Substitutions in a minibinder against an ACT domain-containing protein

The target is an ACT domain-containing protein from an Oscillospiraceae bacterium.

Target sequence: MILKQIAIFIENELGRLVEITDFLGENGVNLHALSITDTTDYGILRIVVDDPESVAKLLKKNGFTVSLTDVVVARIEDRPGGLSAVLRVLADAKIAVEYVYPFLSHYEEGAFVVVRTTNAEATKALLETKGFSGFQGAK

Starting binder, 75 residues: SFLRRVFAFAAAVRSIVRRDFPDATITINIFRDAKGNDYAMVTAERPGRPPGRVFLPIDSLSEEDREELLRVFRQ

A model of the two together, with the target as the first chain:
Amino acid sequence: MILKQIAIFIENELGRLVEITDFLGENGVNLHALSITDTTDYGILRIVVDDPESVAKLLKKNGFTVSLTDVVVARIEDRPGGLSAVLRVLADAKIAVEYVYPFLSHYEEGAFVVVRTTNAEATKALLETKGFSGFQGAK
Amino acid sequence: SFLRRVFAFAAAVRSIVRRDFPDATITINIFRDAKGNDYAMVTAERPGRPPGRVFLPIDSLSEEDREELLRVFRQ
């Protein structure tokens, strides 16, 4: 499955994190996955949510710098070797993985990870062929 | 709230790490273990060094947790 990830760019301001927290909480945003990267110059909050385009529009309206990025959600077995199997398939196909991070919670149908590559459609097609079906969301 | 706990943890990690490692890239991935506890995998990246990883609870950092965090970035 290909989803839109929201990336929120934060210029080294802790107060902006509190504003993001309050915004997401007040709007009842259902958060599936979260990753924070902090560099010398700025921070990036990466989130996977329901209705990412509406959430991104609201964040922009409230003065946050955001972007939408295509990511693939892969189902992995919740056991040793599950993630390695996905990464091996991608490596064998010469698809470079920029980053991977897990969903916050487990679901009955398995564990899920967010996979970012430069070609989400090729990644999705390959993983579906190899049996790593995508996440259906909270619908 | 969950997000306030996550961001407080991220701020604490940043404060600890930036004192000694101003050029590091810090990645924090949040997930829940099988018992339902929230914790973070913190990945340390510094120019010219292999990446390091540490798993930490998000709600409090003991002195041992701080030392382990710094050890990962020191390598």

Every structure and every outcome described here is a computational prediction, with nothing measured.

Trial 1 substitutes N to R at position 37. Predicted recognition of the target is about equal to that of the template, meaning the best design so far, here the starting binder. This position lies in the binder's second strand, where neither side chain makes a steady target contact. The added charge apparently has no partner, and N37 stays.

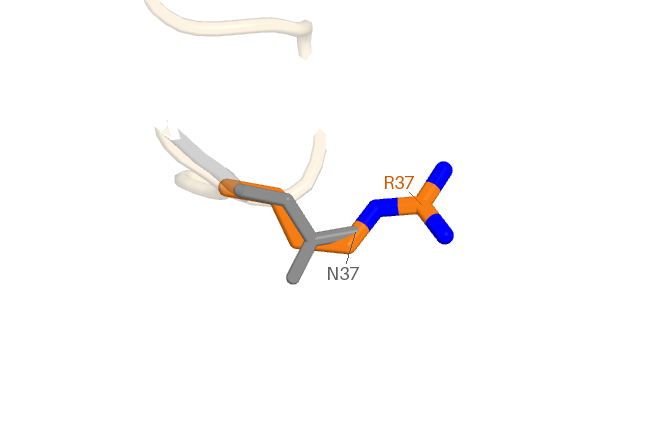
N to R at position 37, with no target residue near enough to draw; in the close-ups, the old side chain is gray, the new one orange and the target's residues blue. Dashes in these pictures mark polar contacts in a single prediction; the description keeps to bonds found in a majority of the models.

Trial 2 combines F to Y at position 7, A to K at position 11 and N to R at position 29. The modelled complex is much weaker. F7, in the binder's first helix, nestles among target L17, I20, T21, I36 and L45, whereas Y7 lies against L14, L17 and V18. Its hydroxyl may suit that largely nonpolar pocket poorly. K11, like alanine, only grazes target L14. In the first strand, R29 gives up a hydrogen bond to target S35 for one to the V100 backbone. The three effects cannot be separated, and none of the substitutions is kept.

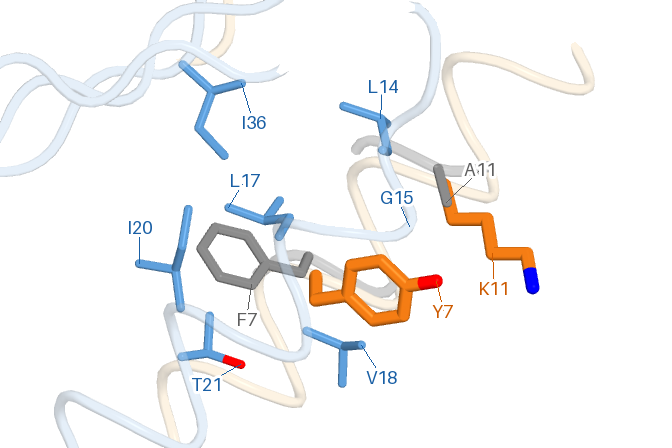
F to Y at position 7 and A to K at position 11, with target residues including L14, L17, V18 and T21.

Trial 3 makes S to A at position 1, F to R at position 2 and F to Y at position 7. Predicted affinity falls far below the template's. The variant cannot be placed on the target with confidence, so its contacts are unknown. In the template, S1 only brushes target T21, while F2 rests on target L104 and F7 fills its pocket. Altering both phenylalanines plausibly costs nonpolar packing, and the template stands.

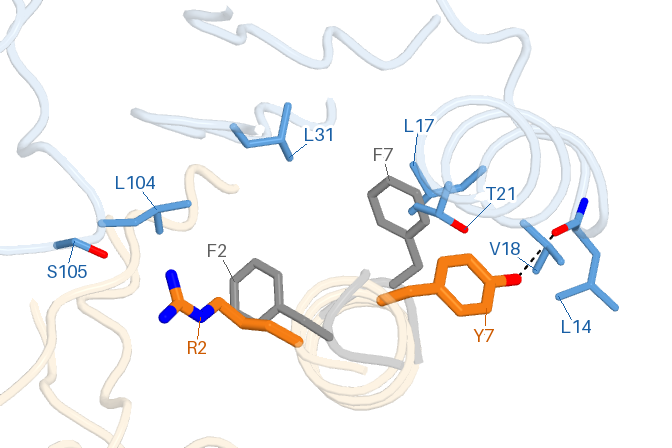
F to Y at position 7 and F to R at position 2, with target residues including L17, T21 and L104.

Trial 4 tests N to F at position 29, which is predicted to disfavor binding. The binder's N29 hydrogen-bonds to target S35 and lies against Y101. Phenylalanine touches both but cannot form that bond. As the earlier arginine also lost it, a small polar side chain seems the better match for the serine. N29 is retained.

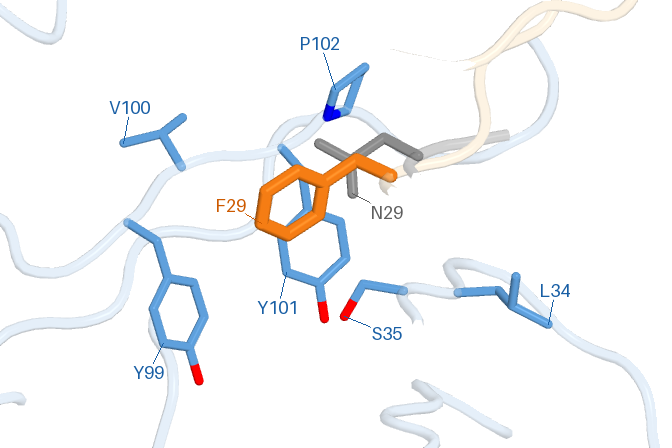
N to F at position 29, with target residues including S35 and Y101.

Trial 5 introduces R to T at position 18, and the binder's hold on the target is expected to loosen. From the first helix, R18 forms a salt bridge with target D38 and hydrogen bonds to the backbone of D38 and T39. Threonine makes no lasting contact, probably because it lacks both the reach and the charge. R18 remains.

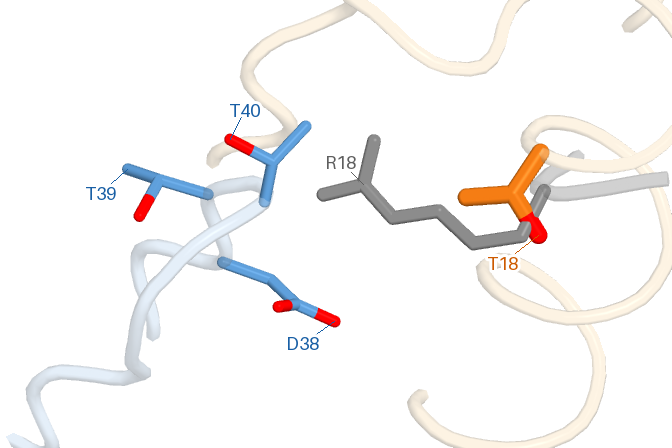
R to T at position 18, with target D38, T39 and T40.

Trial 6 joins R to E at position 4, I to V at position 28 and I to A at position 30. The computed interface is likely much worse than the template's. In the first helix, R4 forms a salt bridge with target D22, while E4 puts a negative charge beside that acid. In the first strand, V28 preserves the backbone pairing with target I36, but A30 scarcely reaches L34 and L104, against which isoleucine packs. Repulsion and lost packing may both contribute, and all three substitutions are dropped.

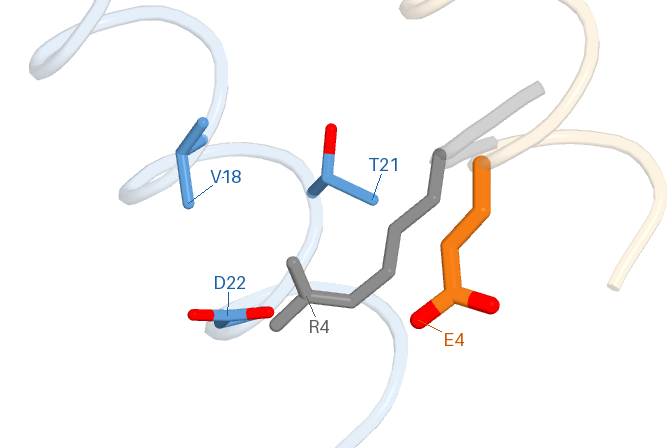
R to E at position 4, with target V18, T21 and D22.

Trial 7 changes D to G at position 23. Predicted recognition of the target roughly matches the template's. Both residues, in the loop after the binder's first helix, only skim target T40, so the acidic side chain seems to contribute little. The template keeps D23.

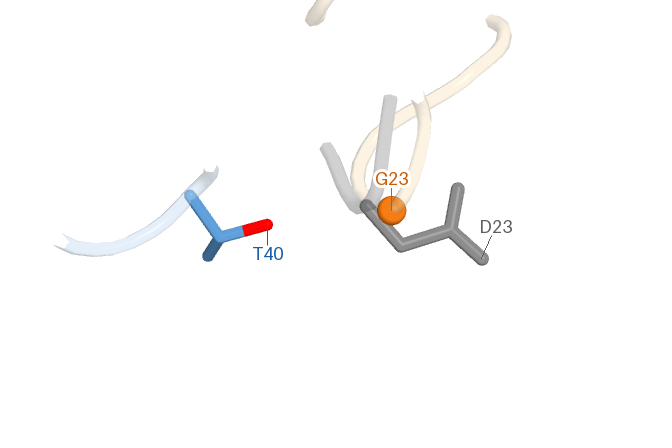
D to G at position 23, with target T40.

Trial 8 brings together R to S at position 4, F to W at position 7 and T to G at position 27. The predicted complex is far weaker. S4 loses the salt bridge to target D22, and G27, in the first strand, loses threonine's hydrogen bond to target T37. W7 keeps much of the pocket packing and adds hydrogen bonds to target T21 and the L17 backbone. New bonds evidently do not ensure a better design, though the fault cannot be pinned on one substitution. None is adopted.

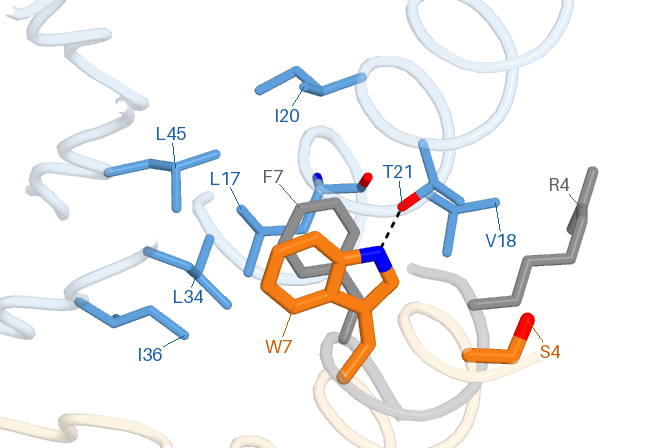
F to W at position 7 and R to S at position 4, with target residues including L17, T21, I36 and L45.

Trial 9 makes L to K at position 3, R to K at position 14 and I to M at position 30. Computed affinity declines sharply. In the first helix, L3 packs against target T21 and L24, whereas K3 lies against L24 and L31, bringing a charge to a nonpolar patch. K14, in the same helix, preserves arginine's salt bridge to target D38. M30 keeps target L104 but loses L34, and the backbone bond between binder R32 and target L104 disappears. The charge at position 3 is a plausible but unproven cause, and the template is unchanged.

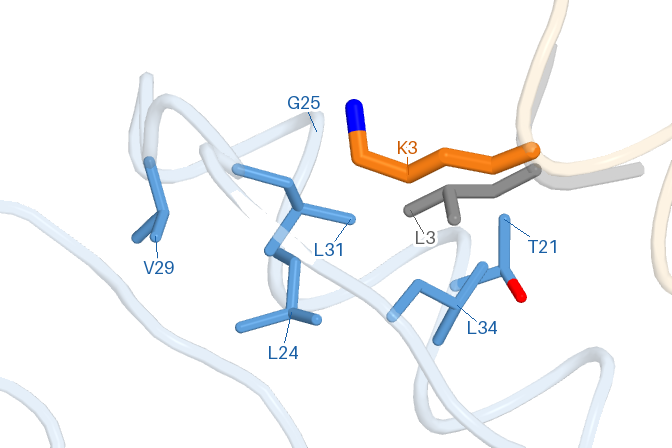
L to K at position 3, with target residues including T21, L24 and L31.

Trial 10 combines L to E at position 3, F to Y at position 7 and I to L at position 26. The set is predicted to strongly disfavor binding. No reliable bound arrangement emerges, so only the template's contacts offer clues. There, I26 pairs with target D38 through its backbone, which leucine could in principle do too. Suspicion falls more on the polar groups added at the binder's packing positions 3 and 7. The set is discarded.

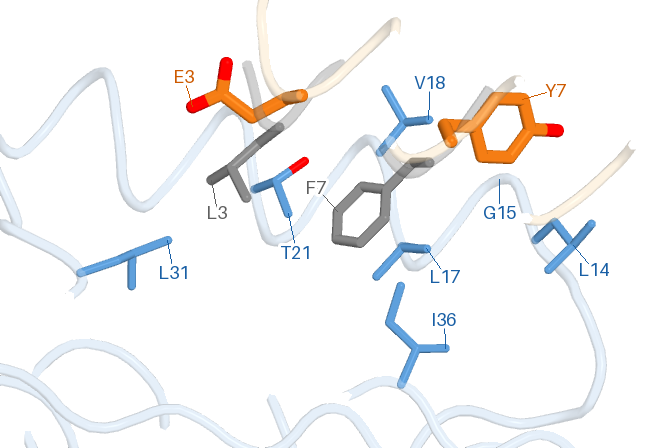
F to Y at position 7 and L to E at position 3, with target residues including L17, T21 and L31.

Trial 11 tests I to M at position 30 alone, and the binder's hold is expected to stay about the same. Methionine now packs against both target L34 and L104, as isoleucine does, suggesting that either sizeable nonpolar side chain serves. The large drop in trial 9 therefore probably involves the lysines, alone or in combination with methionine. I30 stays.

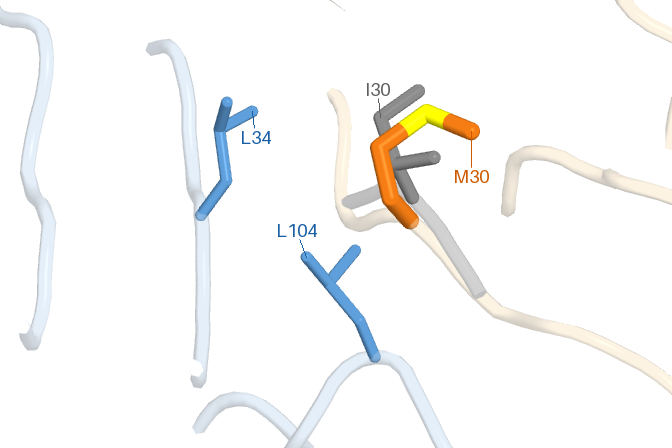
I to M at position 30, with target L34 and L104.

Trial 12 makes L to V at position 3, D to S at position 23 and I to T at position 28. The modelled interface is likely worse than the template's. The shorter V3 still touches target T21 but no longer L24. S23 remains at the fringe of target T40, and T28 keeps the backbone pairing with target I36, while binder I30 loses contact with target L34. Thinner nonpolar packing may explain the decline, though no substitution is isolated. None carries forward.

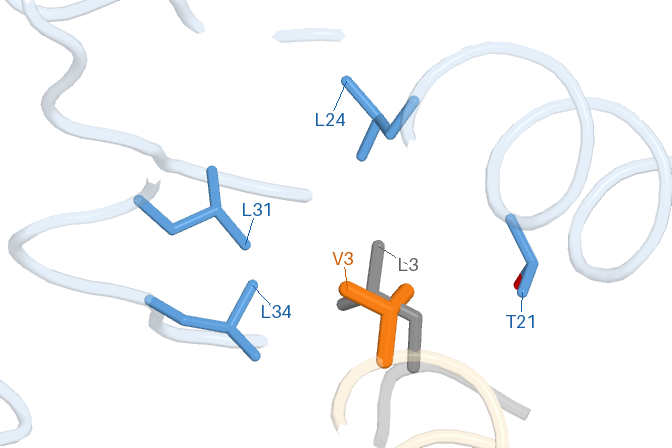
L to V at position 3, with target T21, L24, L31 and L34.

Trial 13 substitutes R to N at position 14. Predicted recognition of the target is poorer than the template's. Asparagine still touches target D38 but forms a hydrogen bond in place of the salt bridge. It lacks both arginine's charge and its long hydrocarbon stem, and this trial cannot tell which matters. R14 is kept.

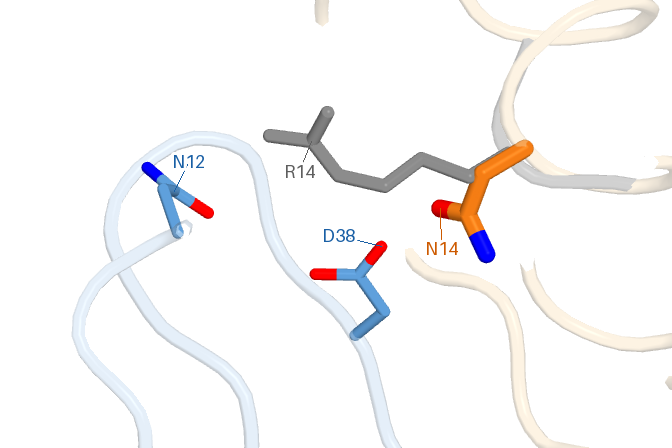
R to N at position 14, with target N12 and D38.

Trial 14 introduces F to G at position 31, and the modelled complex is tighter. In the binder's first strand, F31 leans on target P102, which glycine hardly touches. Elsewhere, binder L3 gains target L31 and binder R18 gains target T40, while binder P22 and R32 lose backbone hydrogen bonds to target T40 and L104, respectively. Similar shifts occur in poorer variants, so the contacts do not explain the gain. Removing the ring may let the strand settle more comfortably. This variant becomes the template.

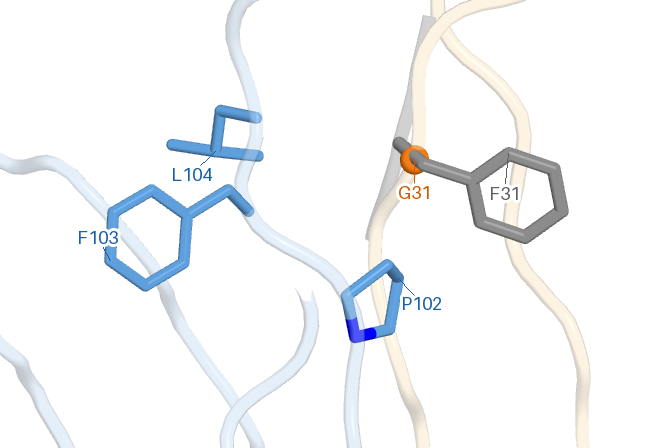
F to G at position 31, with target P102, F103 and L104.

Trial 15 changes A to S at position 34. Predicted affinity shows no real departure from the new template's. In this binder loop, alanine has no steady target contact and serine only grazes target H106, apparently too lightly to matter. A34 stays.

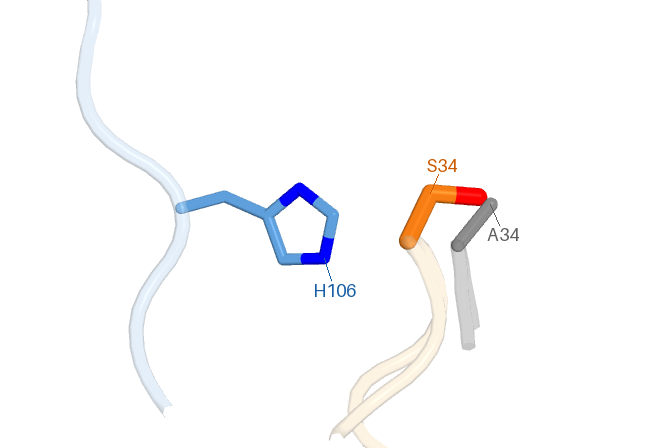
A to S at position 34, with target H106.

Trial 16 tests R to M at position 14, which is predicted to have a roughly neutral influence on binding. Methionine loses the salt bridge but still packs against target D38. Set beside the decline with asparagine, seen on the earlier template, this suggests that nonpolar bulk can stand in for the charge here. The template retains R14.

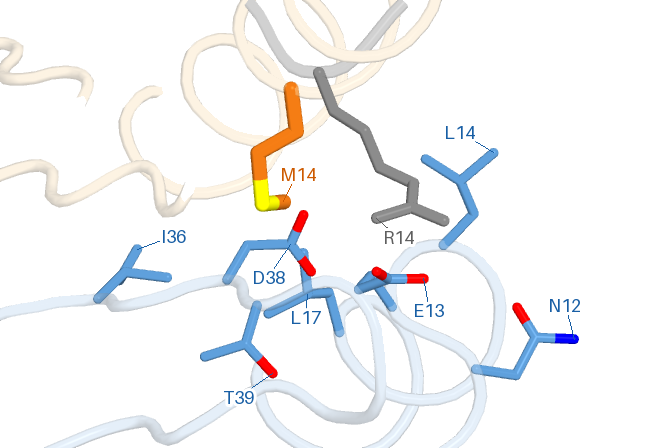
R to M at position 14, with target residues including L14, D38 and T39.

Trial 17 combines R to I at position 14, M to D at position 41 and F to R at position 55. The binder's hold is expected to tighten. I14 packs against target D38 without a salt bridge, and nearby binder A11 now packs against target L14, although binder R18 loses its contacts with target T39 and T40. Positions 41 and 55, in the binder's second and third strands, have no steady target contact before or after. Isoleucine may improve the local fit, but the other two could act through the binder's fold, so none earns sole credit. All three are carried forward.

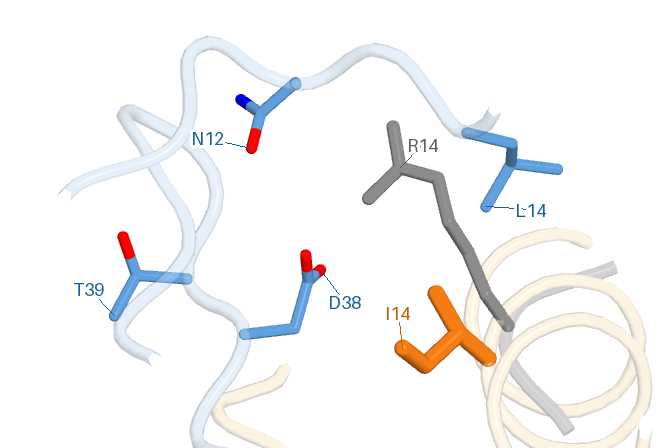
R to I at position 14, with target N12, L14, D38 and T39.

The best design overall is this last variant, carrying G31, I14, D41 and R55. Its interface is modelled with confidence, and it is predicted to bind better than the starting binder.

Final sequence: SFLRRVFAFAAAVISIVRRDFPDATITINIGRDAKGNDYADVTAERPGRPPGRVRLPIDSLSEEDREELLRVFRQ

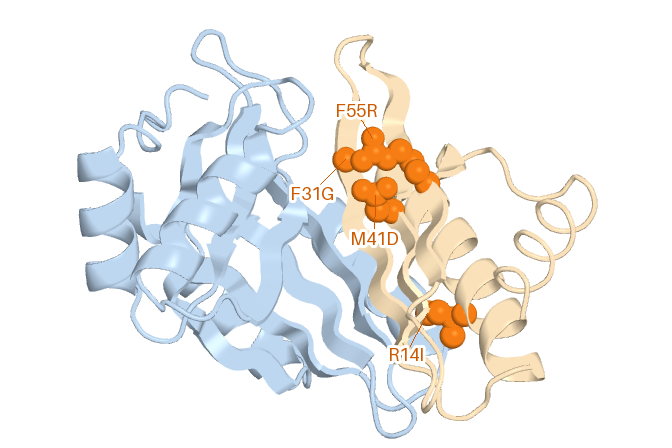
The whole final complex, with the target pale blue, the binder pale orange and the side chains that differ from the start as orange spheres.

The predictions favor a binder that combines nonpolar packing with strand pairing. Binder F7 occupies the pocket formed by target L17, T21, I36 and L45, binder L3 covers target T21, L24 and L31, and binder F2 rests on target L104. Every variant altering these three fares worse, although always alongside other substitutions. Binder positions 26, 28 and 30 pair through their backbones with target D38, I36 and L34, and position 30 suits isoleucine or methionine.

Among polar contacts, the predictions favor binder R18 against target D38 and binder N29 against target S35, each supported by a single substitution, and less directly binder R4 against target D22. Position 14 needs no charge and accepts methionine or, in the best design, isoleucine. Glycine is preferred to phenylalanine at position 31, while positions 23, 34 and 37 tolerate the single substitutions tried. The choices to avoid, on these predictions, are threonine at 18, phenylalanine at 29 and asparagine at 14 and, with less certainty, a charged or shorter side chain at 3, tyrosine or tryptophan at 7, alanine at 30 and an acid facing target D22.